Nanobody substitutions against a Uma2 family endonuclease

The target is a Uma2 family endonuclease from an unclassified Microcoleus, possibly just one domain of it: MPYSANLKFRCVRPDSTVDFDRDVKVPNYARSGIQEVWLWDLEENCLEVYRQPTINGYTSIQKFERGQQISPLAFPDFVVSIDLILG

The starting nanobody, numbered sequentially along the chain, is: QVQLVESGGGLVQAGGTLKLSCAASGSLSSNYTLAWYRQAPGKQRELVASITSDDNTYYADSVKGRFTISKDNAENTLYLRMNSLKPEDTAVYYCKATDISSYTTEHYWGQGTQVTVSS

Here is the predicted structure of the unmutated complex.
Amino acid sequence: MPYSANLKFRCVRPDSTVDFDRDVKVPNYARSGIQEVWLWDLEENCLEVYRQPTINGYTSIQKFERGQQISPLAFPDFVVSIDLILG
Amino acid sequence: QVQLVESGGGLVQAGGTLKLSCAASGSLSSNYTLAWYRQAPGKQRELVASITSDDNTYYADSVKGRFTISKDNAENTLYLRMNSLKPEDTAVYYCKATDISSYTTEHYWGQGTQVTVSS
């Protein structure tokens, strides 16, 4: 299994007054060239997928919900159901 | 049913350029990934680059900055432009489509095209 330098997994807690993952960590991942970030939004019950890193952040941000499927960019044959991710 | 046919392989000297094409027949869904894989003799097949239906791209570290993946939706064709080729890029290159629907995932492979990079 390759290192997660090309894919990061994070959870966002619903009661935070500062969204540290969205406002600090994700922009830092983009500046570092991390190609893809998956963020579990526990409040909205969705998966946020960040792609296309630049020095100014990610230019592709998509939300996935129950009933949808996705594969990581680095593992296109590994298809994951959003239902399984959200539990 | 989707069929994939690669072309554009050949013999090239180190430092050279090749452009691979993969023509797709048939229809893909609105949610798919197209990819180039390669397999050198005695090695496992490895992902080189991928592009999603939404044009998000990925490159293996070994090819970043040298290779460019692209697609032409009107021509149903996937491309790989390979610049600054090295002997370690020698391999059979395969086109792959992964077509994702709500209920099924379909996998389609091309037959491969040989790329040989001489020193």

All structures and outcomes here come from model predictions, not experiments.

The first mutant is Thr57Gln + Ser101Leu. Thr57 in CDR2 only grazes target Gln35, Gln52 and Leu73, and Ser101 in CDR3 grazes target Gln69. Predicted binding is essentially unchanged, so the starting design remains the baseline. Gln57 stays peripheral, and Leu101 hydrogen-bonds to target Gln69 through its backbone, which requires no particular side chain.

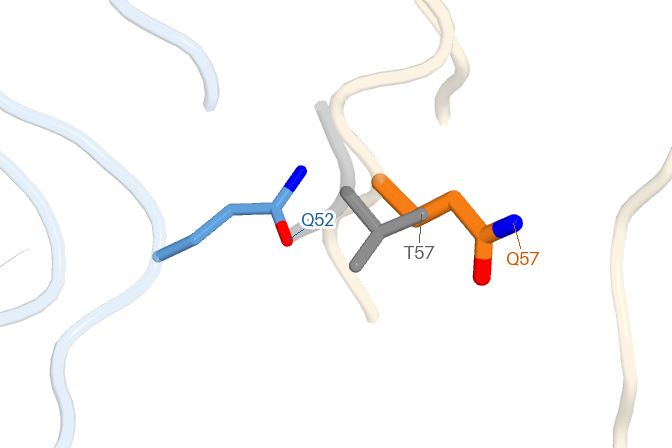
Thr57Gln near target Gln52, with the old side chain gray, the new one orange and target residues blue. Only one of the repeated predictions is pictured each time, with dashes for its possible hydrogen bonds; the text follows the consensus of the predictions, so the two can differ.

Lys96Tyr + Ile100Tyr changes two CDR3 residues: Lys96 forms a salt bridge with target Asp77, and Ile100 packs against target Gln69 and Val79. This mutant is a poorer predicted binder and is dropped. The model cannot place it reliably. Losing the charge that pairs with the aspartate is a plausible cause, though Tyr100 may contribute.

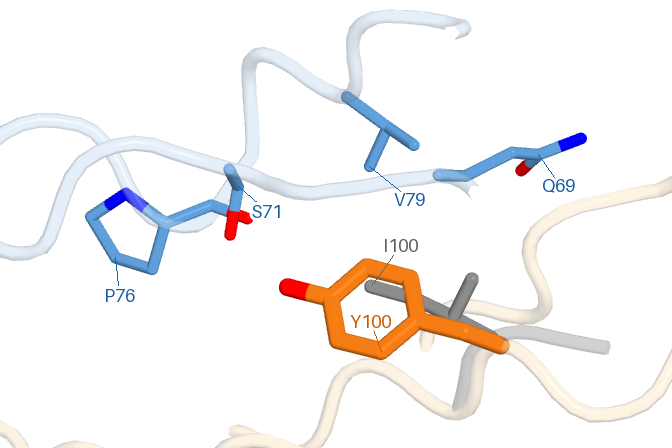
Ile100Tyr overlaid on the baseline pose, with target Gln69, Ser71, Pro76 and Val79.

Thr98Val + Ile100Phe replaces that same isoleucine along with Thr98, which hydrogen-bonds to target Asp77. Computed binding goes up sharply, and this becomes the baseline. Val98 packs on target Pro76, while Phe100 reaches target Ile70 as well as Gln69 and Val79. Elsewhere, the binder's Tyr37, Tyr103 and Thr105 gain contacts with target Pro76, Gly67 and Gln69, respectively. Nonpolar side chains probably suit this largely hydrophobic patch, although the credit cannot be divided between the substitutions.

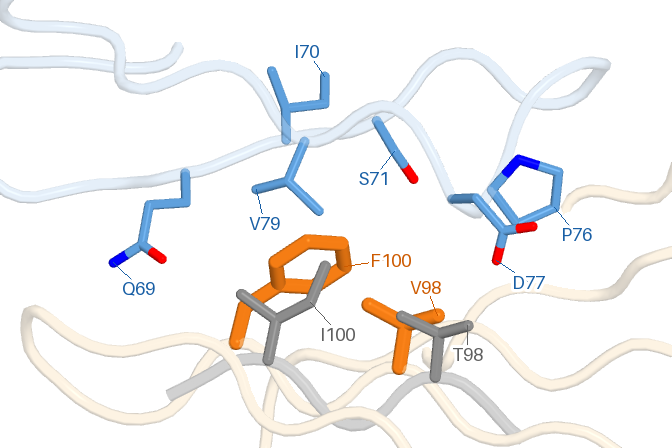
Thr98Val and Ile100Phe with target Gln69, Ile70, Ser71, Pro76, Asp77 and Val79.

Val98Ala + Thr104Gln + Thr105Asp also lies in CDR3. Val98 rests on target Pro76, Thr104 brushes target Gln69, and Thr105 hydrogen-bonds to that glutamine while packing on target Val79. Predicted binding is greatly reduced, so the baseline stands. No dependable pose emerges, but alanine offers less packing surface, and aspartate may be a poor neighbor for the target's valine.

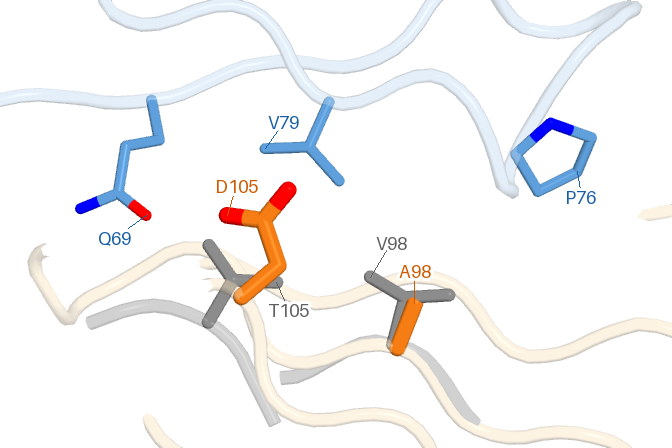
Val98Ala and Thr105Asp overlaid on the baseline pose, with target Gln69, Pro76 and Val79.

In Tyr58Val + Lys96His, the CDR2 tyrosine being replaced lies against target Gln35, Leu73 and Ala74, and the lysine pairs with target Asp77. The calculation strongly disfavors this mutant, and it is discarded. Its placement is uncertain. Valine covers much less surface than a ring, and histidine is shorter than lysine and mostly neutral, so either could be responsible.

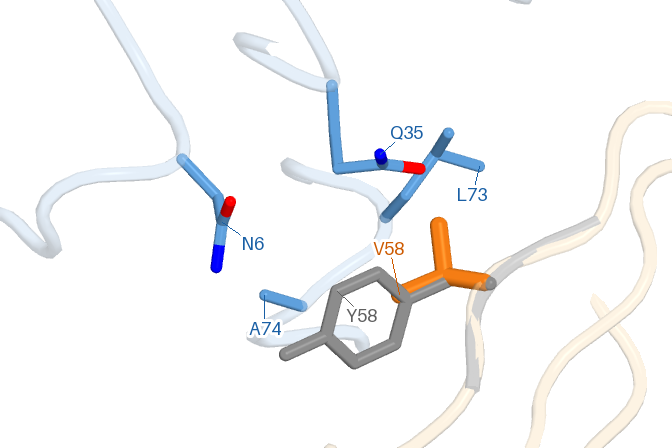
Tyr58Val overlaid on the baseline pose, with target Asn6, Gln35, Leu73 and Ala74.

Ser50Thr + Asp54Asn makes two small changes in CDR2, where Ser50 hydrogen-bonds to the backbone of target Leu73 and Asp54 to target Gln62. The result is a better predicted binder and the new baseline. Both bonds survive, and Thr50 now packs on the leucine too, presumably using its extra methyl group. Binder Tyr103 gains a backbone-to-backbone hydrogen bond with target Gly67, while binder Thr33 loses its packing on target Pro76. The added packing may help, but so might removing the charge at position 54.

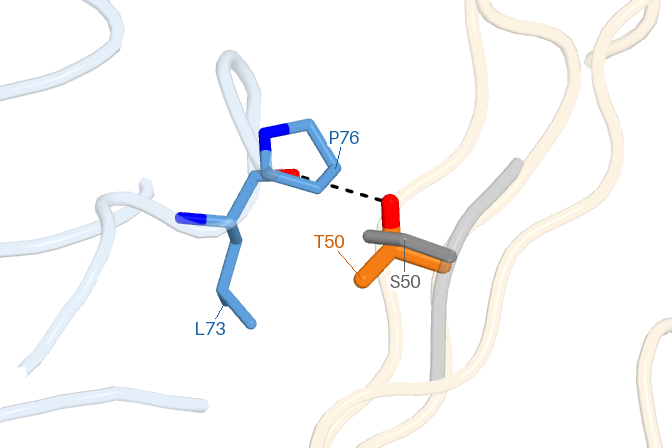
Ser50Thr with target Leu73 and Pro76.

Next is Thr33His + Thr52Ser + Tyr58Phe. Thr33 in CDR1 is barely in reach of target Ser71 and Pro76, Thr52 skims target Arg51 and Leu73, and Tyr58 packs on target Asn6, Gln35, Leu73 and Ala74. Predicted binding is improved, and all three carry forward. His33 hydrogen-bonds to target Ser71 and packs against it and Leu73. Ser52 remains marginal, and Phe58 keeps the tyrosine's packing except on Gln35. Binder Thr50 also reaches target Pro76, and binder Phe100 reaches target Ser71. Histidine's combination of a flat ring and polar nitrogens is an appealing explanation, though it is not tested alone.

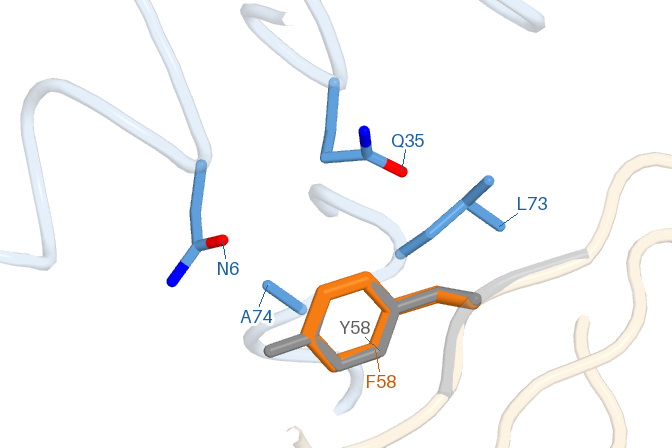
Tyr58Phe with target Asn6, Gln35, Leu73 and Ala74.

His33Trp + Asn56Asp + Phe58Trp alters both of those rings, which flank target Leu73, plus Asn56, which packs on target Arg51 and Gln52 and hydrogen-bonds to target Ser60. It is expected to be a much weaker binder and is not kept. Without a trustworthy pose, crowding by the tryptophans is only a guess, and the new negative charge could also matter.

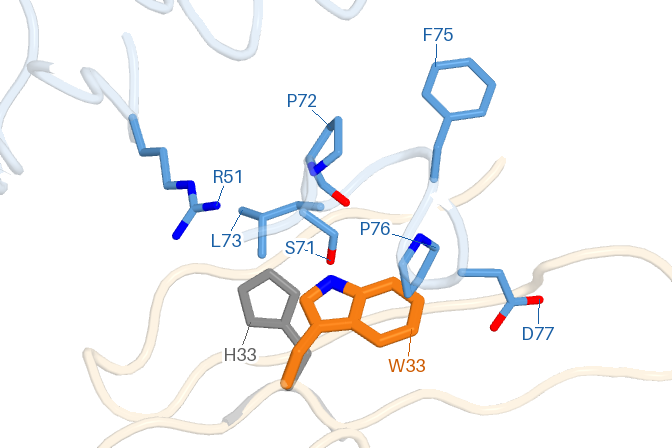
His33Trp overlaid on the baseline pose, with target residues including Ser71, Pro72, Leu73 and Pro76.

Asn56His + Val98Thr revisits that asparagine beside target Arg51, Gln52 and Ser60, along with the valine on target Pro76. Computed binding goes down steeply, leaving the baseline in place. His56 still packs on the same neighbors, but hydrogen-bonds to target Gln52 instead of Ser60. Thr98 makes only glancing contacts, binder Thr50 slips off target Pro76, and binder Asn54 loses its bond to target Gln62. Threonine is about valine's size, so this may reflect a preference for nonpolar surface at position 98, although His56 could share the blame.

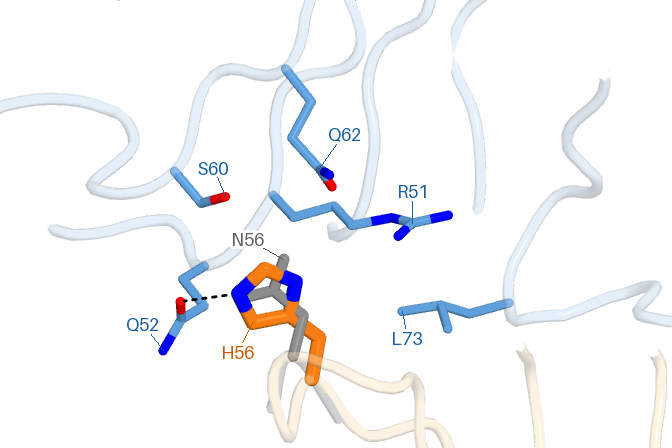
Asn56His with target Arg51, Gln52, Ser60, Gln62 and Leu73.

His33Leu + Tyr103Leu replaces the histidine bonded to target Ser71 and the CDR3 tyrosine that packs on target Gly67 and bonds to its backbone. This is a far poorer predicted binder, so it is set aside. No convincing complex forms in the model. Leucine cannot supply histidine's side-chain hydrogen bond, and it may lie less snugly against a glycine than a flat ring does.

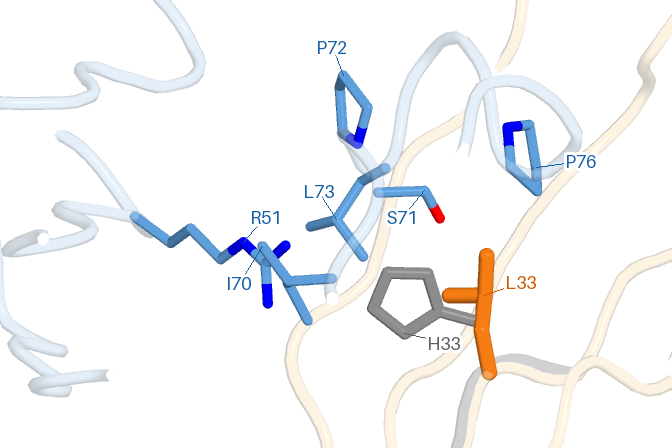
His33Leu overlaid on the baseline pose, with target residues including Ser71, Leu73 and Pro76.

In Ala35Tyr + Thr105Phe, Ala35 of CDR1 starts at the edge of target Pro76, and Thr105 contacts target Gln69 and Val79. Predicted binding is greatly reduced, and neither substitution is retained. The binding mode is unresolved. There may be too little room for the rings, and phenylalanine lacks threonine's hydrogen-bonding hydroxyl.

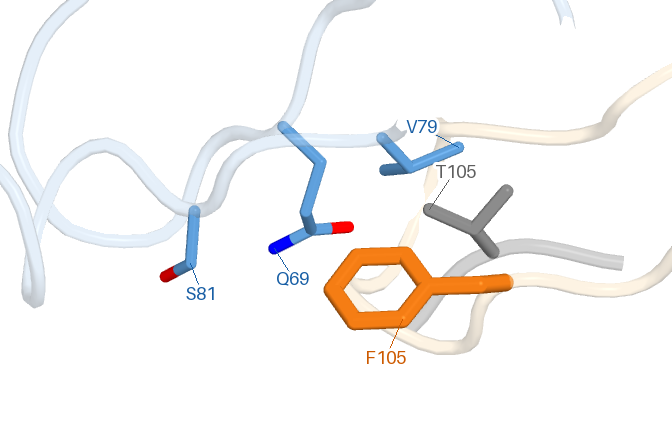
Thr105Phe overlaid on the baseline pose, with target Gln69, Val79 and Ser81.

Lys96Ile + Val98Leu changes the binder's partners for target Asp77 and Pro76, respectively. The mutant is heavily disfavored by the calculation, and the baseline holds. Again there is no reliable pose. As with tyrosine and histidine at position 96, the missing salt bridge is a likely culprit, though leucine might also be too long for position 98.

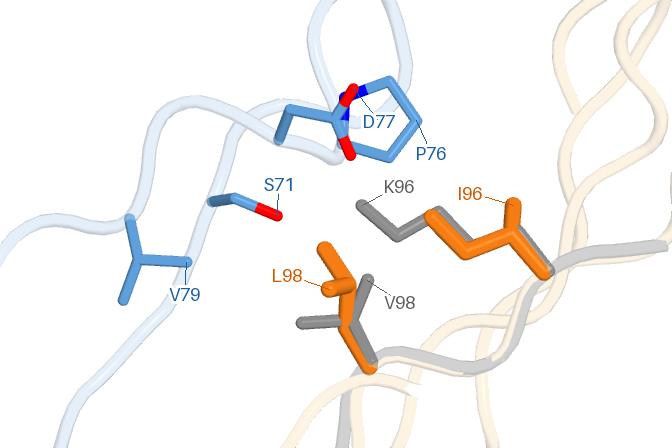
Lys96Ile and Val98Leu overlaid on the baseline pose, with target Ser71, Pro76, Asp77 and Val79.

Asn31Leu + Thr57Ile concerns the rim: Asn31 in CDR1 lightly touches target Phe64, Gln69 and Ile70, and Thr57 does the same with target Gln52 and Leu73. A weaker binder is expected, and the mutant is dropped. Neither new side chain packs appreciably, while binder Tyr37, Asn54 and Tyr103 lose hydrogen bonds to target Asp77, Gln62 and Gly67, respectively. That suggests a shift in the pose with no compensating hydrophobic contact.

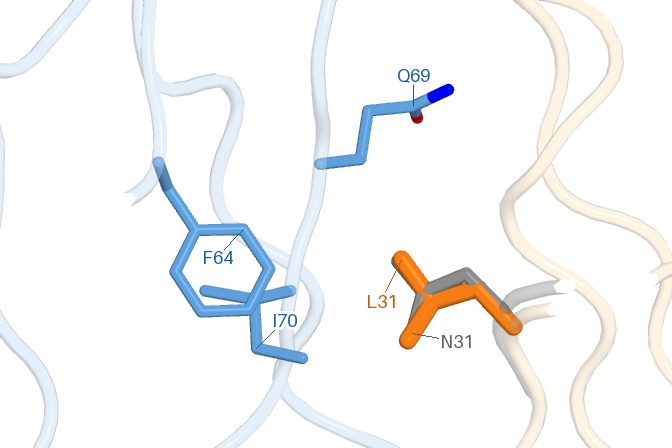
Asn31Leu with target Phe64, Gln69 and Ile70.

Phe58Leu + Ser102Tyr replaces the ring on target Asn6, Leu73 and Ala74, and a CDR3 serine that scarcely meets target Gly67. Computed binding falls a long way, so the baseline is kept. Yet Leu58 retains those neighbors and adds target Gln35, and Tyr102 packs on the target glycine. The contacts do not explain this result.

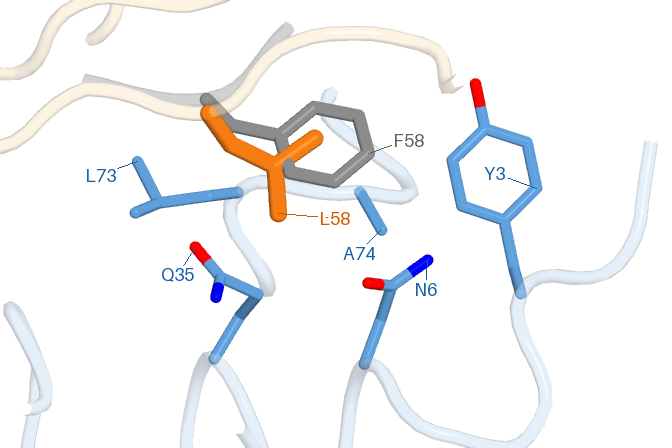
Phe58Leu with target Tyr3, Asn6, Gln35, Leu73 and Ala74.

Asn31Arg + Phe58Met involves the rim asparagine near target Phe64 and the same ring over target Leu73 and Ala74. It is a much poorer predicted binder and goes no further. The model settles on no clear pose. Flexible methionine may be an inadequate stand-in for a rigid ring, but the arginine's effect cannot be separated out.

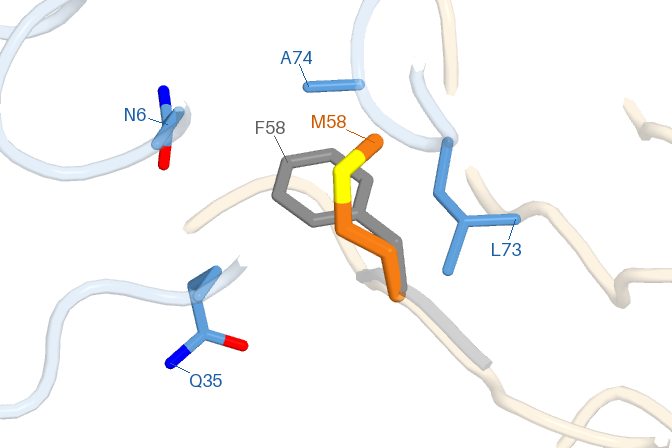
Phe58Met overlaid on the baseline pose, with target Asn6, Gln35, Leu73 and Ala74.

Asn54Lys + Phe58Ile + Thr105Arg changes the residue bonded to target Gln62, the ring on target Leu73, and the threonine against target Gln69 and Val79. Predicted binding drops substantially, and the baseline stays. The pose is too uncertain to read, but long, charged side chains may fit poorly where short polar ones make hydrogen bonds, and the ring is gone as well.

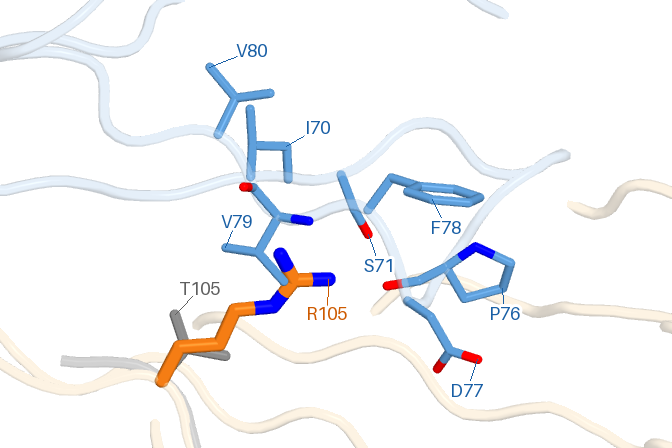
Thr105Arg overlaid on the baseline pose, with target residues including Ile70, Asp77 and Val79.

The best design is therefore Thr33His + Ser50Thr + Thr52Ser + Asp54Asn + Tyr58Phe + Thr98Val + Ile100Phe. It is a far better predicted binder than the start, with a moderately confident modelled interface.

Its sequence is: QVQLVESGGGLVQAGGTLKLSCAASGSLSSNYHLAWYRQAPGKQRELVATISSNDNTFYADSVKGRFTISKDNAENTLYLRMNSLKPEDTAVYYCKAVDFSSYTTEHYWGQGTQVTVSS

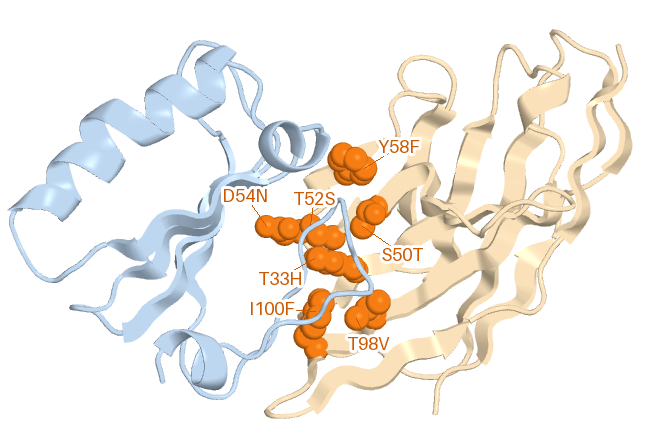
The final complex, with the target pale blue, the binder pale orange and side chains that differ from the start as orange spheres.

The predictions favor a binder that covers the target's loop from Gly67 to Val79 with well-fitted nonpolar groups and nearby polar partners. On the binder, that means phenylalanine at 58 over target Leu73 and Ala74, valine at 98 on target Pro76, and phenylalanine at 100 against target Ile70 and Val79, supported by framework Tyr37 and Leu47. Binder Lys96 supplies the charge for target Asp77. His33, Thr50, Asn54, Asn56 and Thr105 hydrogen-bond to target Ser71, the Leu73 backbone, Gln62, Ser60 and Gln69, respectively, and Tyr103 lies against target Gly67.

The calculation disfavors mutants that remove Lys96, put an aliphatic residue or tryptophan at 58, replace Val98 or His33, or bring bulk or charge to 105, and extra hydrophobicity at 31 and 57 brings no predicted benefit. Because every mutant combines substitutions, these preferences at individual positions remain inferences.